# Mutating a minibinder against a Burkholderiaceae phage tail protein

The target is a phage tail protein from Burkholderiaceae, possibly a single domain of it.

Target sequence: MTDTKAEITKRLAVLVGLEVSWVSHAGDMLTMQFGPQRRHTLRGREREDGAWALHVQCDWRIERDGRAASSREDLRGADEKAHDTATRLHGMLVGQGPIKVEKLSAYDTGGMVIVLSRGYRLEVVPDGIEDDEDWRFFAPGIDAAHLVIEGGKVAAESFD

Starting binder: MLALIVKALRAAARRRGLRLEDYFSPSDMDSPETFREVFEEVVAEVFGIDPDEFFRRVRRRLRR

Predicted structure:
Amino acid sequence: MTDTKAEITKRLAVLVGLEVSWVSHAGDMLTMQFGPQRRHTLRGREREDGAWALHVQCDWRIERDGRAASSREDLRGADEKAHDTATRLHGMLVGQGPIKVEKLSAYDTGGMVIVLSRGYRLEVVPDGIEDDEDWRFFAPGIDAAHLVIEGGKVAAESFD
Amino acid sequence: MLALIVKALRAAARRRGLRLEDYFSPSDMDSPETFREVFEEVVAEVFGIDPDEFFRRVRRRLRR
Repeated sequence: MTDTKAEITKRLAVLVGLEVSWVSHAGDMLTMQFGPQRRHTLRGREREDGAWALHVQCDWRIERDGRAASSREDLRGADEKAHDTATRLHGMLVGQGPIKVEKLSAYDTGGMVIVLSRGYRLEVVPDGIEDDEDWRFFAPGIDAAHLVIEGGKVAAESFD
Repeated sequence: MLALIVKALRAAARRRGLRLEDYFSPSDMDSPETFREVFEEVVAEVFGIDPDEFFRRVRRRLRR
């Protein structure tokens, strides 16, 4: 039996002290990367990604100093709107100087909070829909298990 | 539309015991042109599905 809060806390602990190094999107999925951007090859293609990646397909919000700065709704709708949102977030979290991960916390319901420097805070809240992925956390280019939250729970594939 | 395509790709990968992120890097996700190129390659070569048929199936779900 997996303790959801404990497992998320354990897996994300590697982020503490790392910088946010990229923010983008694919449709309404938020993507964030942490740690230095590094070259790797994937299926014969050369790519550059951070040491860690977070893909969020559920509800999320970003605050600064306790005030709303962005949320999932800002990625919904037209692709241009989503792109503009991702560009703005990249500018805020990467383009204005180093933003570092200060601490993590997790919920028994599969959500988590990343406290960032300069007053930023990311909260991720699972949609909790059975068989639907909420979010995942992984090291691009590394053949290791991804932490996967599905239906608000740590999915079995997290332990492959 | 892109959000639905990503969900469909993840479901198809899962049914085959695969991880989508082994075929799409985060940087592939960031670029519409790169995403489409990799999408067609993966759907055809890894999933064994005609990319146009896959895309039509996703579209049909939108019309409901």

Every structure and every effect on binding described here is computed, not measured.

## Design 1: D22A

What happens when the binder's loop residue Asp22 becomes alanine?

Result: The design ranks lower than the starting binder, which remains the template. Asp22 grazes the target's Leu42 and Arg43, while alanine grazes only Leu42. Losing a negative charge near that arginine may be the cost.

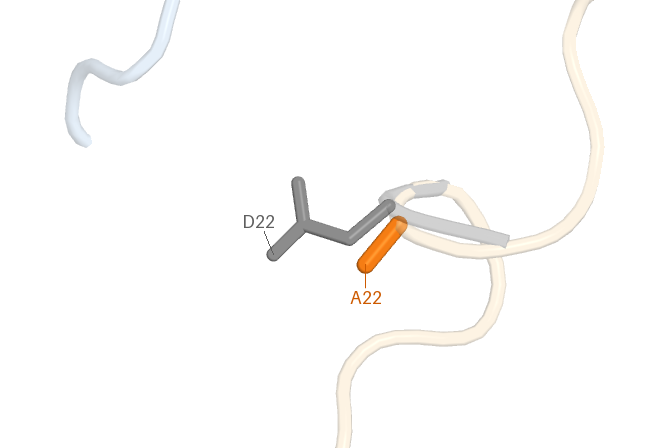
D22A, with the old side chain gray and the new one orange; target residues, blue in close-ups, are too distant to appear here. Here and below, any dashes link polar atoms that lie close in one sampled model; the description keeps to bonds found in a majority of the models.

## Design 2: R10M/E21D

Can the binder take methionine at position 10 in helix 1 and a shorter acid at loop position 21?

Result: It ranks far lower, with no reliable placement on the target. In the template, Arg10 forms a salt bridge with the target's Glu133, and Glu21 forms one with Arg136. Either mutation could disrupt this charge pairing.

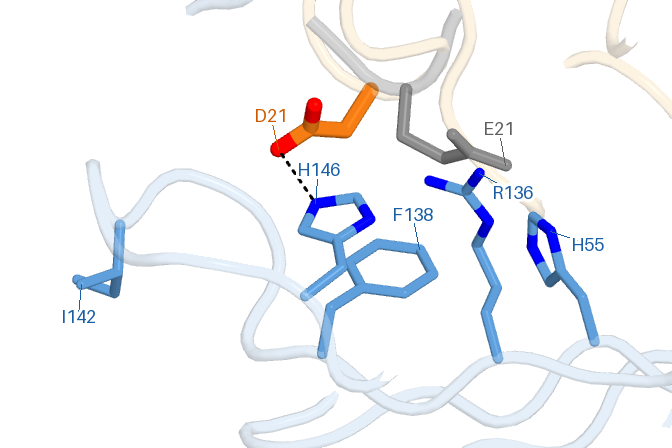
E21D beside the target's His55, Arg136, Phe138 and His146.

## Design 3: D30S

How does serine compare with Asp30 in the binder's helix 2?

Result: The rank is about the same, and the template stays. Aspartate hydrogen-bonds to the target's Trp22 and Ser24, whereas serine just brushes Ser24. Those bonds seem dispensable, or are offset by new contacts from helix 1.

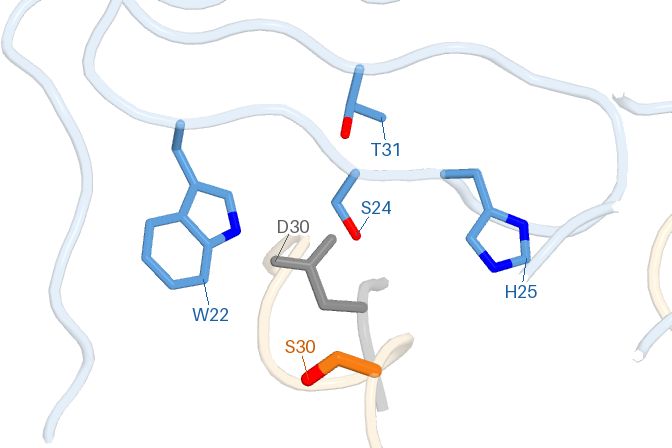
D30S with the target's Trp22, Ser24 and Thr31.

## Design 4: R19F/P26E

What follows from phenylalanine at binder loop position 19 and glutamate at position 26 in helix 2?

Result: The pair ranks far lower, and its binding position is uncertain. Arg19 donates a hydrogen bond to the backbone of the target's Ala144, which phenylalanine's side chain cannot do. Pro26 rests against the target's Asp49, Phe138 and Pro140, a probably poor setting for an acid. The two effects cannot be separated.

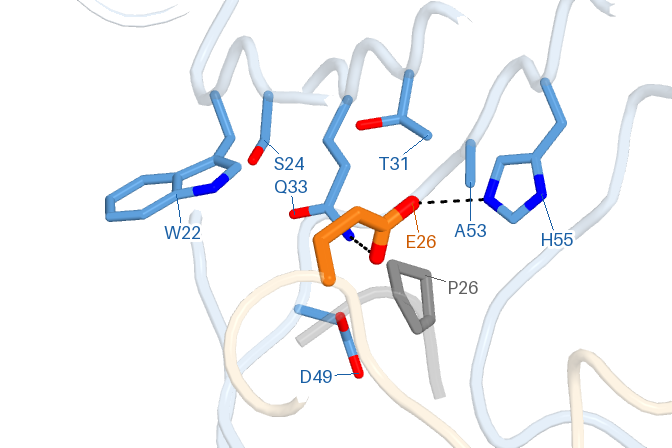
P26E among target residues including Gln33, Asp49 and His55.

## Design 5: V6T/F24N

What if the binder's Val6, in helix 1, and Phe24, in the loop, both turn polar?

Result: This design ranks far lower and cannot be docked with confidence. In the template, Val6 lies against the target's Met29 and Phe24 skims Leu42. Polar groups may suit these greasy neighbors poorly, though neither mutation can be singled out.

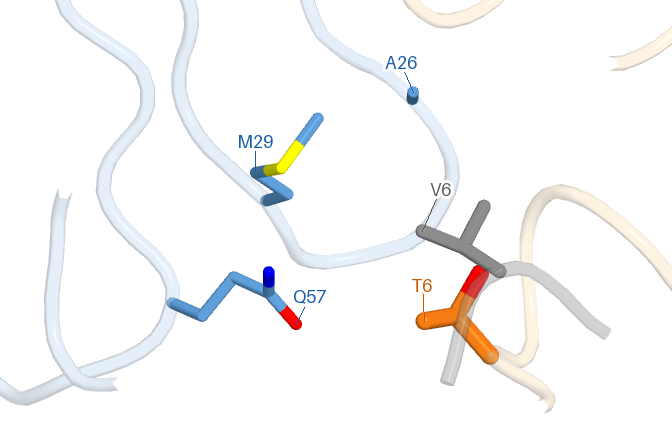
V6T near the target's Ala26, Met29 and Gln57.

## Design 6: E21Q

Does the charge on the binder's Glu21 matter?

Result: With glutamine, the design ranks far lower. Glu21 bridges to the target's Arg136 and lies against Phe138 and His146; glutamine keeps only His146. The binder's Arg19 also loses its hold on the target's Ala144 and His146. Since the two side chains are similar in size, the charge probably anchors this loop.

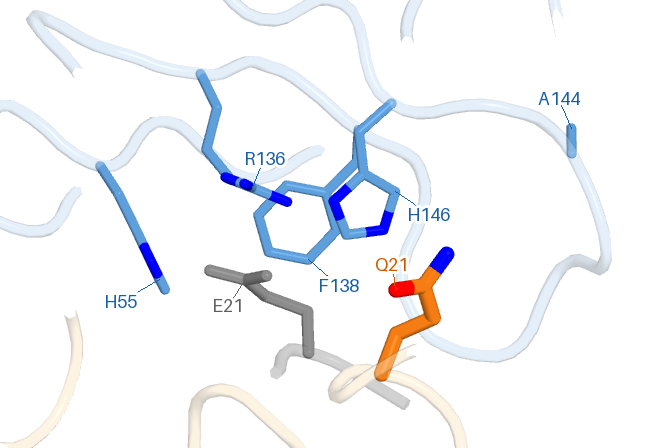
E21Q with the target's Arg136, Phe138, Ala144 and His146.

## Design 7: Y23D/V38D

How does the binder fare with aspartates at loop position 23 and at position 38 in helix 3?

Result: It ranks far lower, without a dependable model of the complex. The template's Tyr23 leans on the target's Arg43, and Val38 on Arg45. Acids might seem natural partners for arginines, but these mutations remove nonpolar surface that may support the interface or the fold.

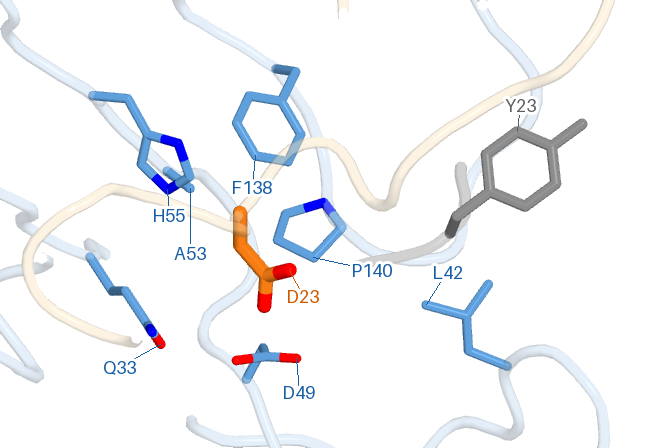
Y23D laid onto the earlier design's pose, near the target's Leu42, Asp49 and Phe138.

## Design 8: V6I

What does an extra carbon do at binder position 6?

Result: The design ranks higher and becomes the template. Valine sits against the target's Met29, while isoleucine lightly touches Ala26, Met29 and Gln57. The binder's Arg10 gains a hydrogen bond to Gln57, although its own Met29 loses target contacts. The larger side chain may seat helix 1 better.

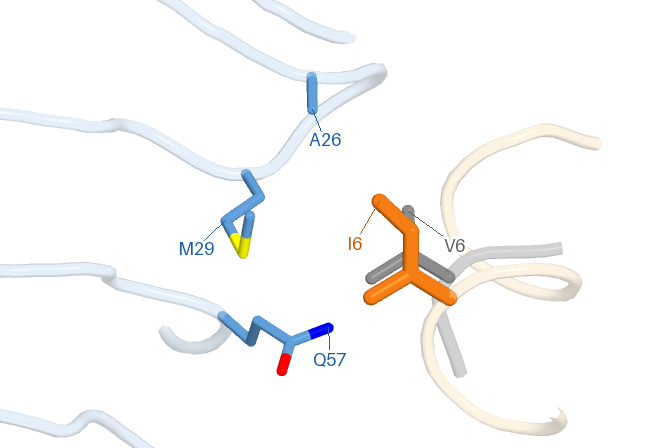
V6I with the target's Ala26, Met29 and Gln57.

## Design 9: F24V/I49M

What comes of exchanging nonpolar residues at binder loop positions 24 and 49?

Result: Together they rank higher, and both enter the template. Local contacts do not explain it: Val24 skims the target's Leu42 as phenylalanine did, and neither residue at position 49 steadily touches the target. Changes in helix 1 may contribute, as the binder's Ala3 backbone now hydrogen-bonds to the target's Gln57, and Arg10 to His55.

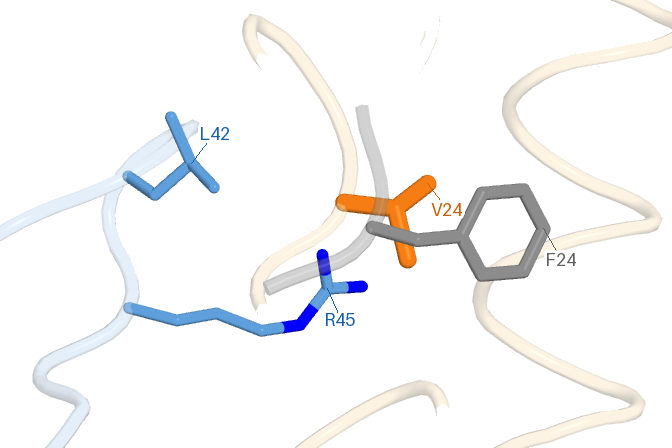
F24V beside the target's Leu42 and Arg45.

## Design 10: E41D

Can Glu41 in the binder's helix 3 be shortened?

Result: The rank is essentially unchanged, so the template stays. Glutamate bridges to the target's Arg43 and Arg45, aspartate only to Arg43. The binder's Glu45 loses its bridge to Arg43, but Asp28 picks up Arg45, perhaps compensating.

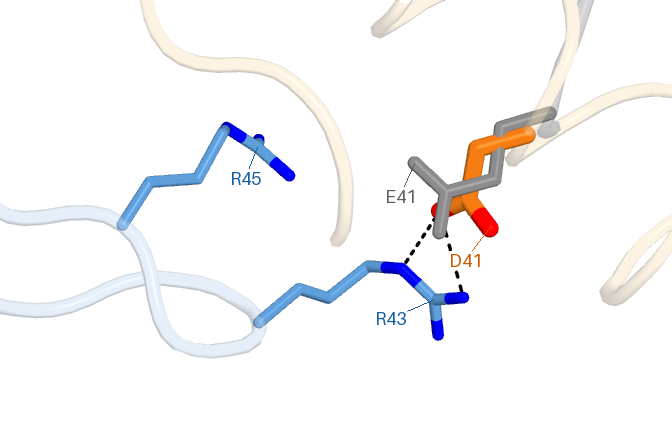
E41D with the target's Arg43 and Arg45.

## Design 11: R10M

What does methionine alone do at binder position 10?

Result: It ranks far lower than the template. Arg10 hydrogen-bonds to the target's His55 and Gln57 and bridges to Glu133; methionine merely rests against the target's Met29. The binder's Lys7 also loses its salt bridge to Asp132. This polar patch appears to need a charged hydrogen-bond donor, despite the target's positive Arg136 nearby.

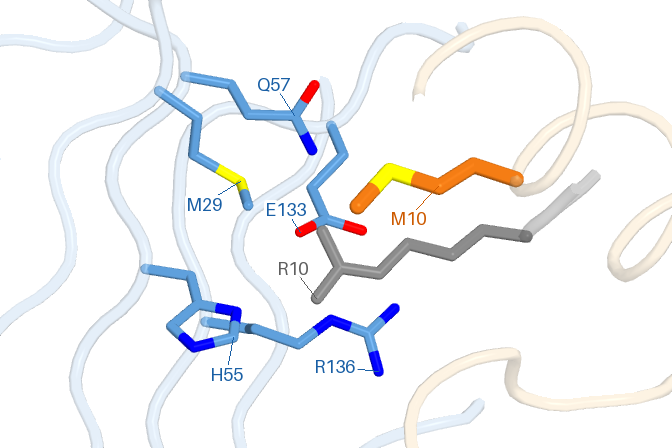
R10M with the target's Met29, His55, Gln57 and Glu133.

## Design 12: L18K

Does a positive charge at binder loop position 18 make a difference?

Result: The design ranks about level and is not carried forward. Neither leucine nor lysine makes lasting contact with the target, which probably explains the tolerance.

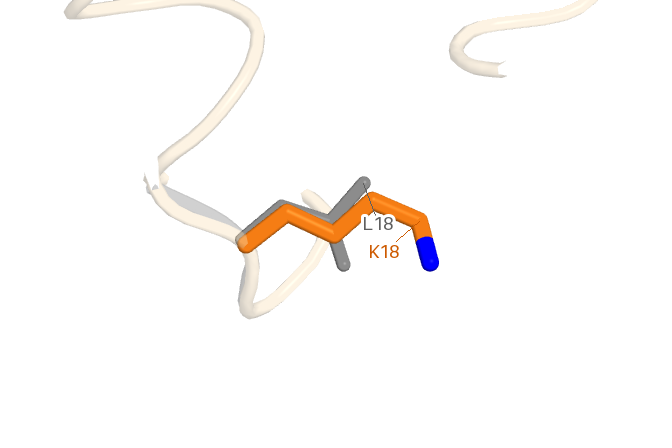
L18K, with no target residue close enough to draw.

## Design 13: E41D/D52E

What if the binder's Glu41 shortens while Asp52, in helix 4, lengthens?

Result: Little changes in rank, and the template stands. As in design 10, Asp41 keeps the target's Arg43 while the binder's Asp28 takes up Arg45. Neither acid at position 52 steadily contacts the target.

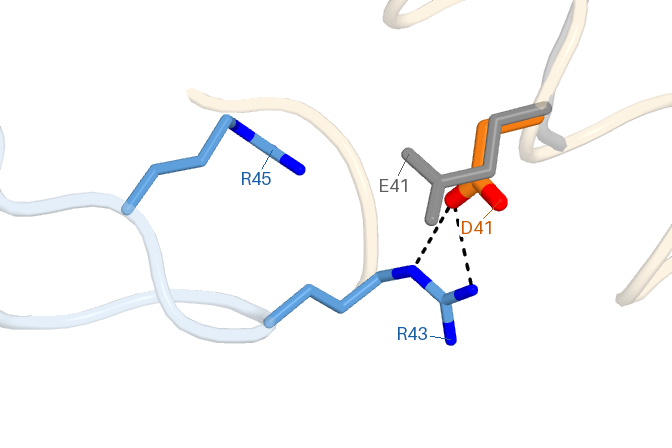
E41D beside the target's Arg43 and Arg45.

## Design 14: R10K/R56A

How do lysine at binder position 10 and alanine at position 56 in helix 4 perform?

Result: The combination ranks lower. Lysine keeps arginine's bonds to the target's Glu133 and Gln57 but loses His55. Position 56 has no steady target contact either way, so suspicion falls on position 10, without proof from this pair.

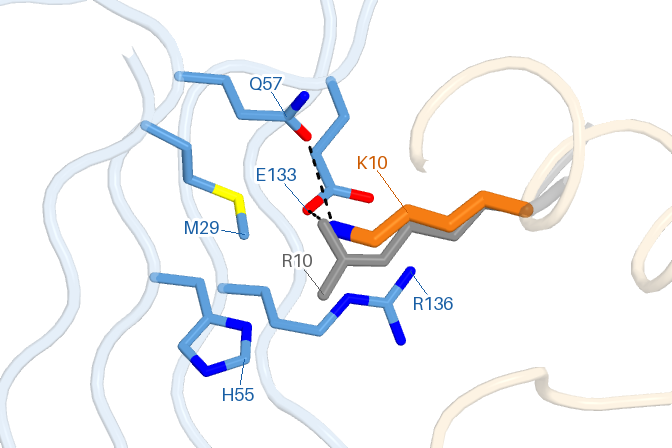
R10K with the target's His55, Gln57, Glu133 and Arg136.

## Design 15: R10K

What does lysine do at binder position 10 on its own?

Result: This design also ranks lower, so R56A is not needed to explain the previous drop. The salt bridge to the target's Glu133 survives, but the hydrogen bond to His55 and the packing against Arg136 disappear. Charge apparently does only part of the job, and arginine's broad, flat tip reaches more partners.

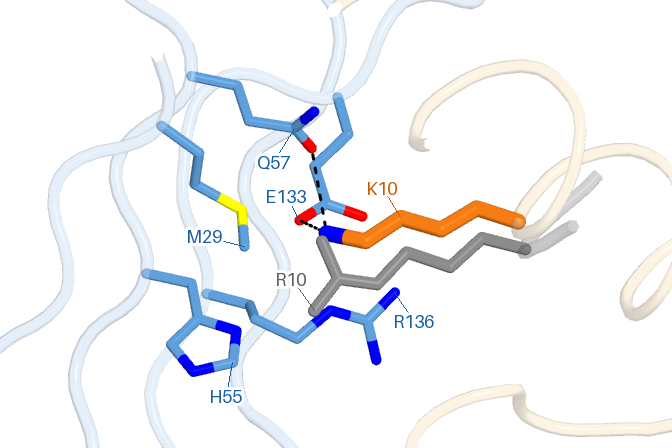
R10K near the target's His55, Gln57 and Glu133.

## Design 16: L2F

How does an aromatic ring compare with Leu2 in the binder's helix 1?

Result: Phenylalanine ranks lower. Both residues lie against the target's Ala26, so the extra bulk finds no new partner. The binder's Asp30 stops packing against the target's Thr31, but the contacts offer no clear cause.

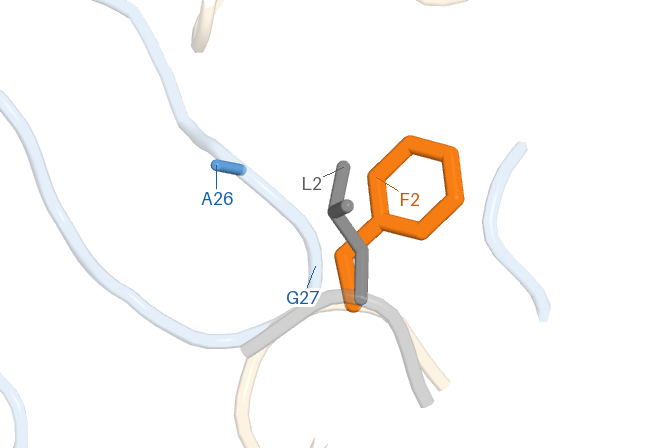
L2F beside the target's Ala26 and Gly27.

## The final binder

The best overall is design 9, carrying V6I/F24V/I49M. It ranks far higher than the starting binder, and its interface is confidently predicted.

Final sequence: MLALIIKALRAAARRRGLRLEDYVSPSDMDSPETFREVFEEVVAEVFGMDPDEFFRRVRRRLRR

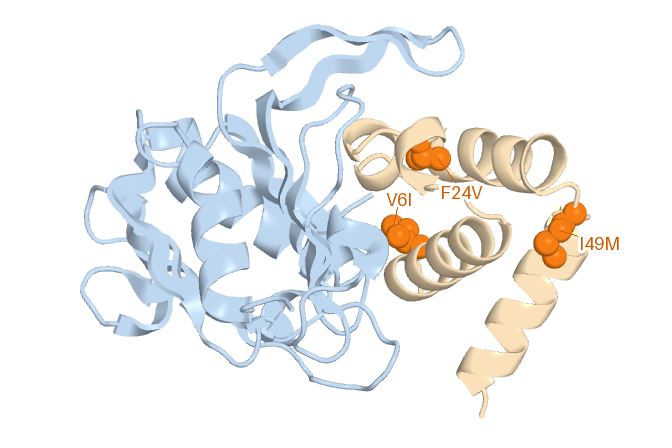
The final complex, with the target pale blue, the binder pale orange and side chains that differ from the start as orange spheres.

## What this target wants

The predictions favor two charged anchors on the binder: Arg10, facing the target's His55, Gln57 and Glu133, and Glu21, paired with the target's Arg136. Avoid methionine or lysine at position 10 and glutamine at position 21.

Near the target's Ala26 and Met29, they favor aliphatic side chains, with isoleucine over valine at binder position 6 and leucine over phenylalanine at position 2. Val24 and Met49 are favored as a pair.

The binder's Arg19, Tyr23 and Pro26 also sit in the modelled interface and are prudent to keep, though each was changed only alongside another mutation. Acids at binder positions 28, 41 and 45 meet the target's Arg43, Arg45 and Arg47, and Asp22 is preferred to alanine. Adding acids at positions 23 and 38 together is disfavored, as is making positions 6 and 24 both polar. Positions 18, 30, 41 and 52 tolerate the substitutions tried, with no predicted gain in binding.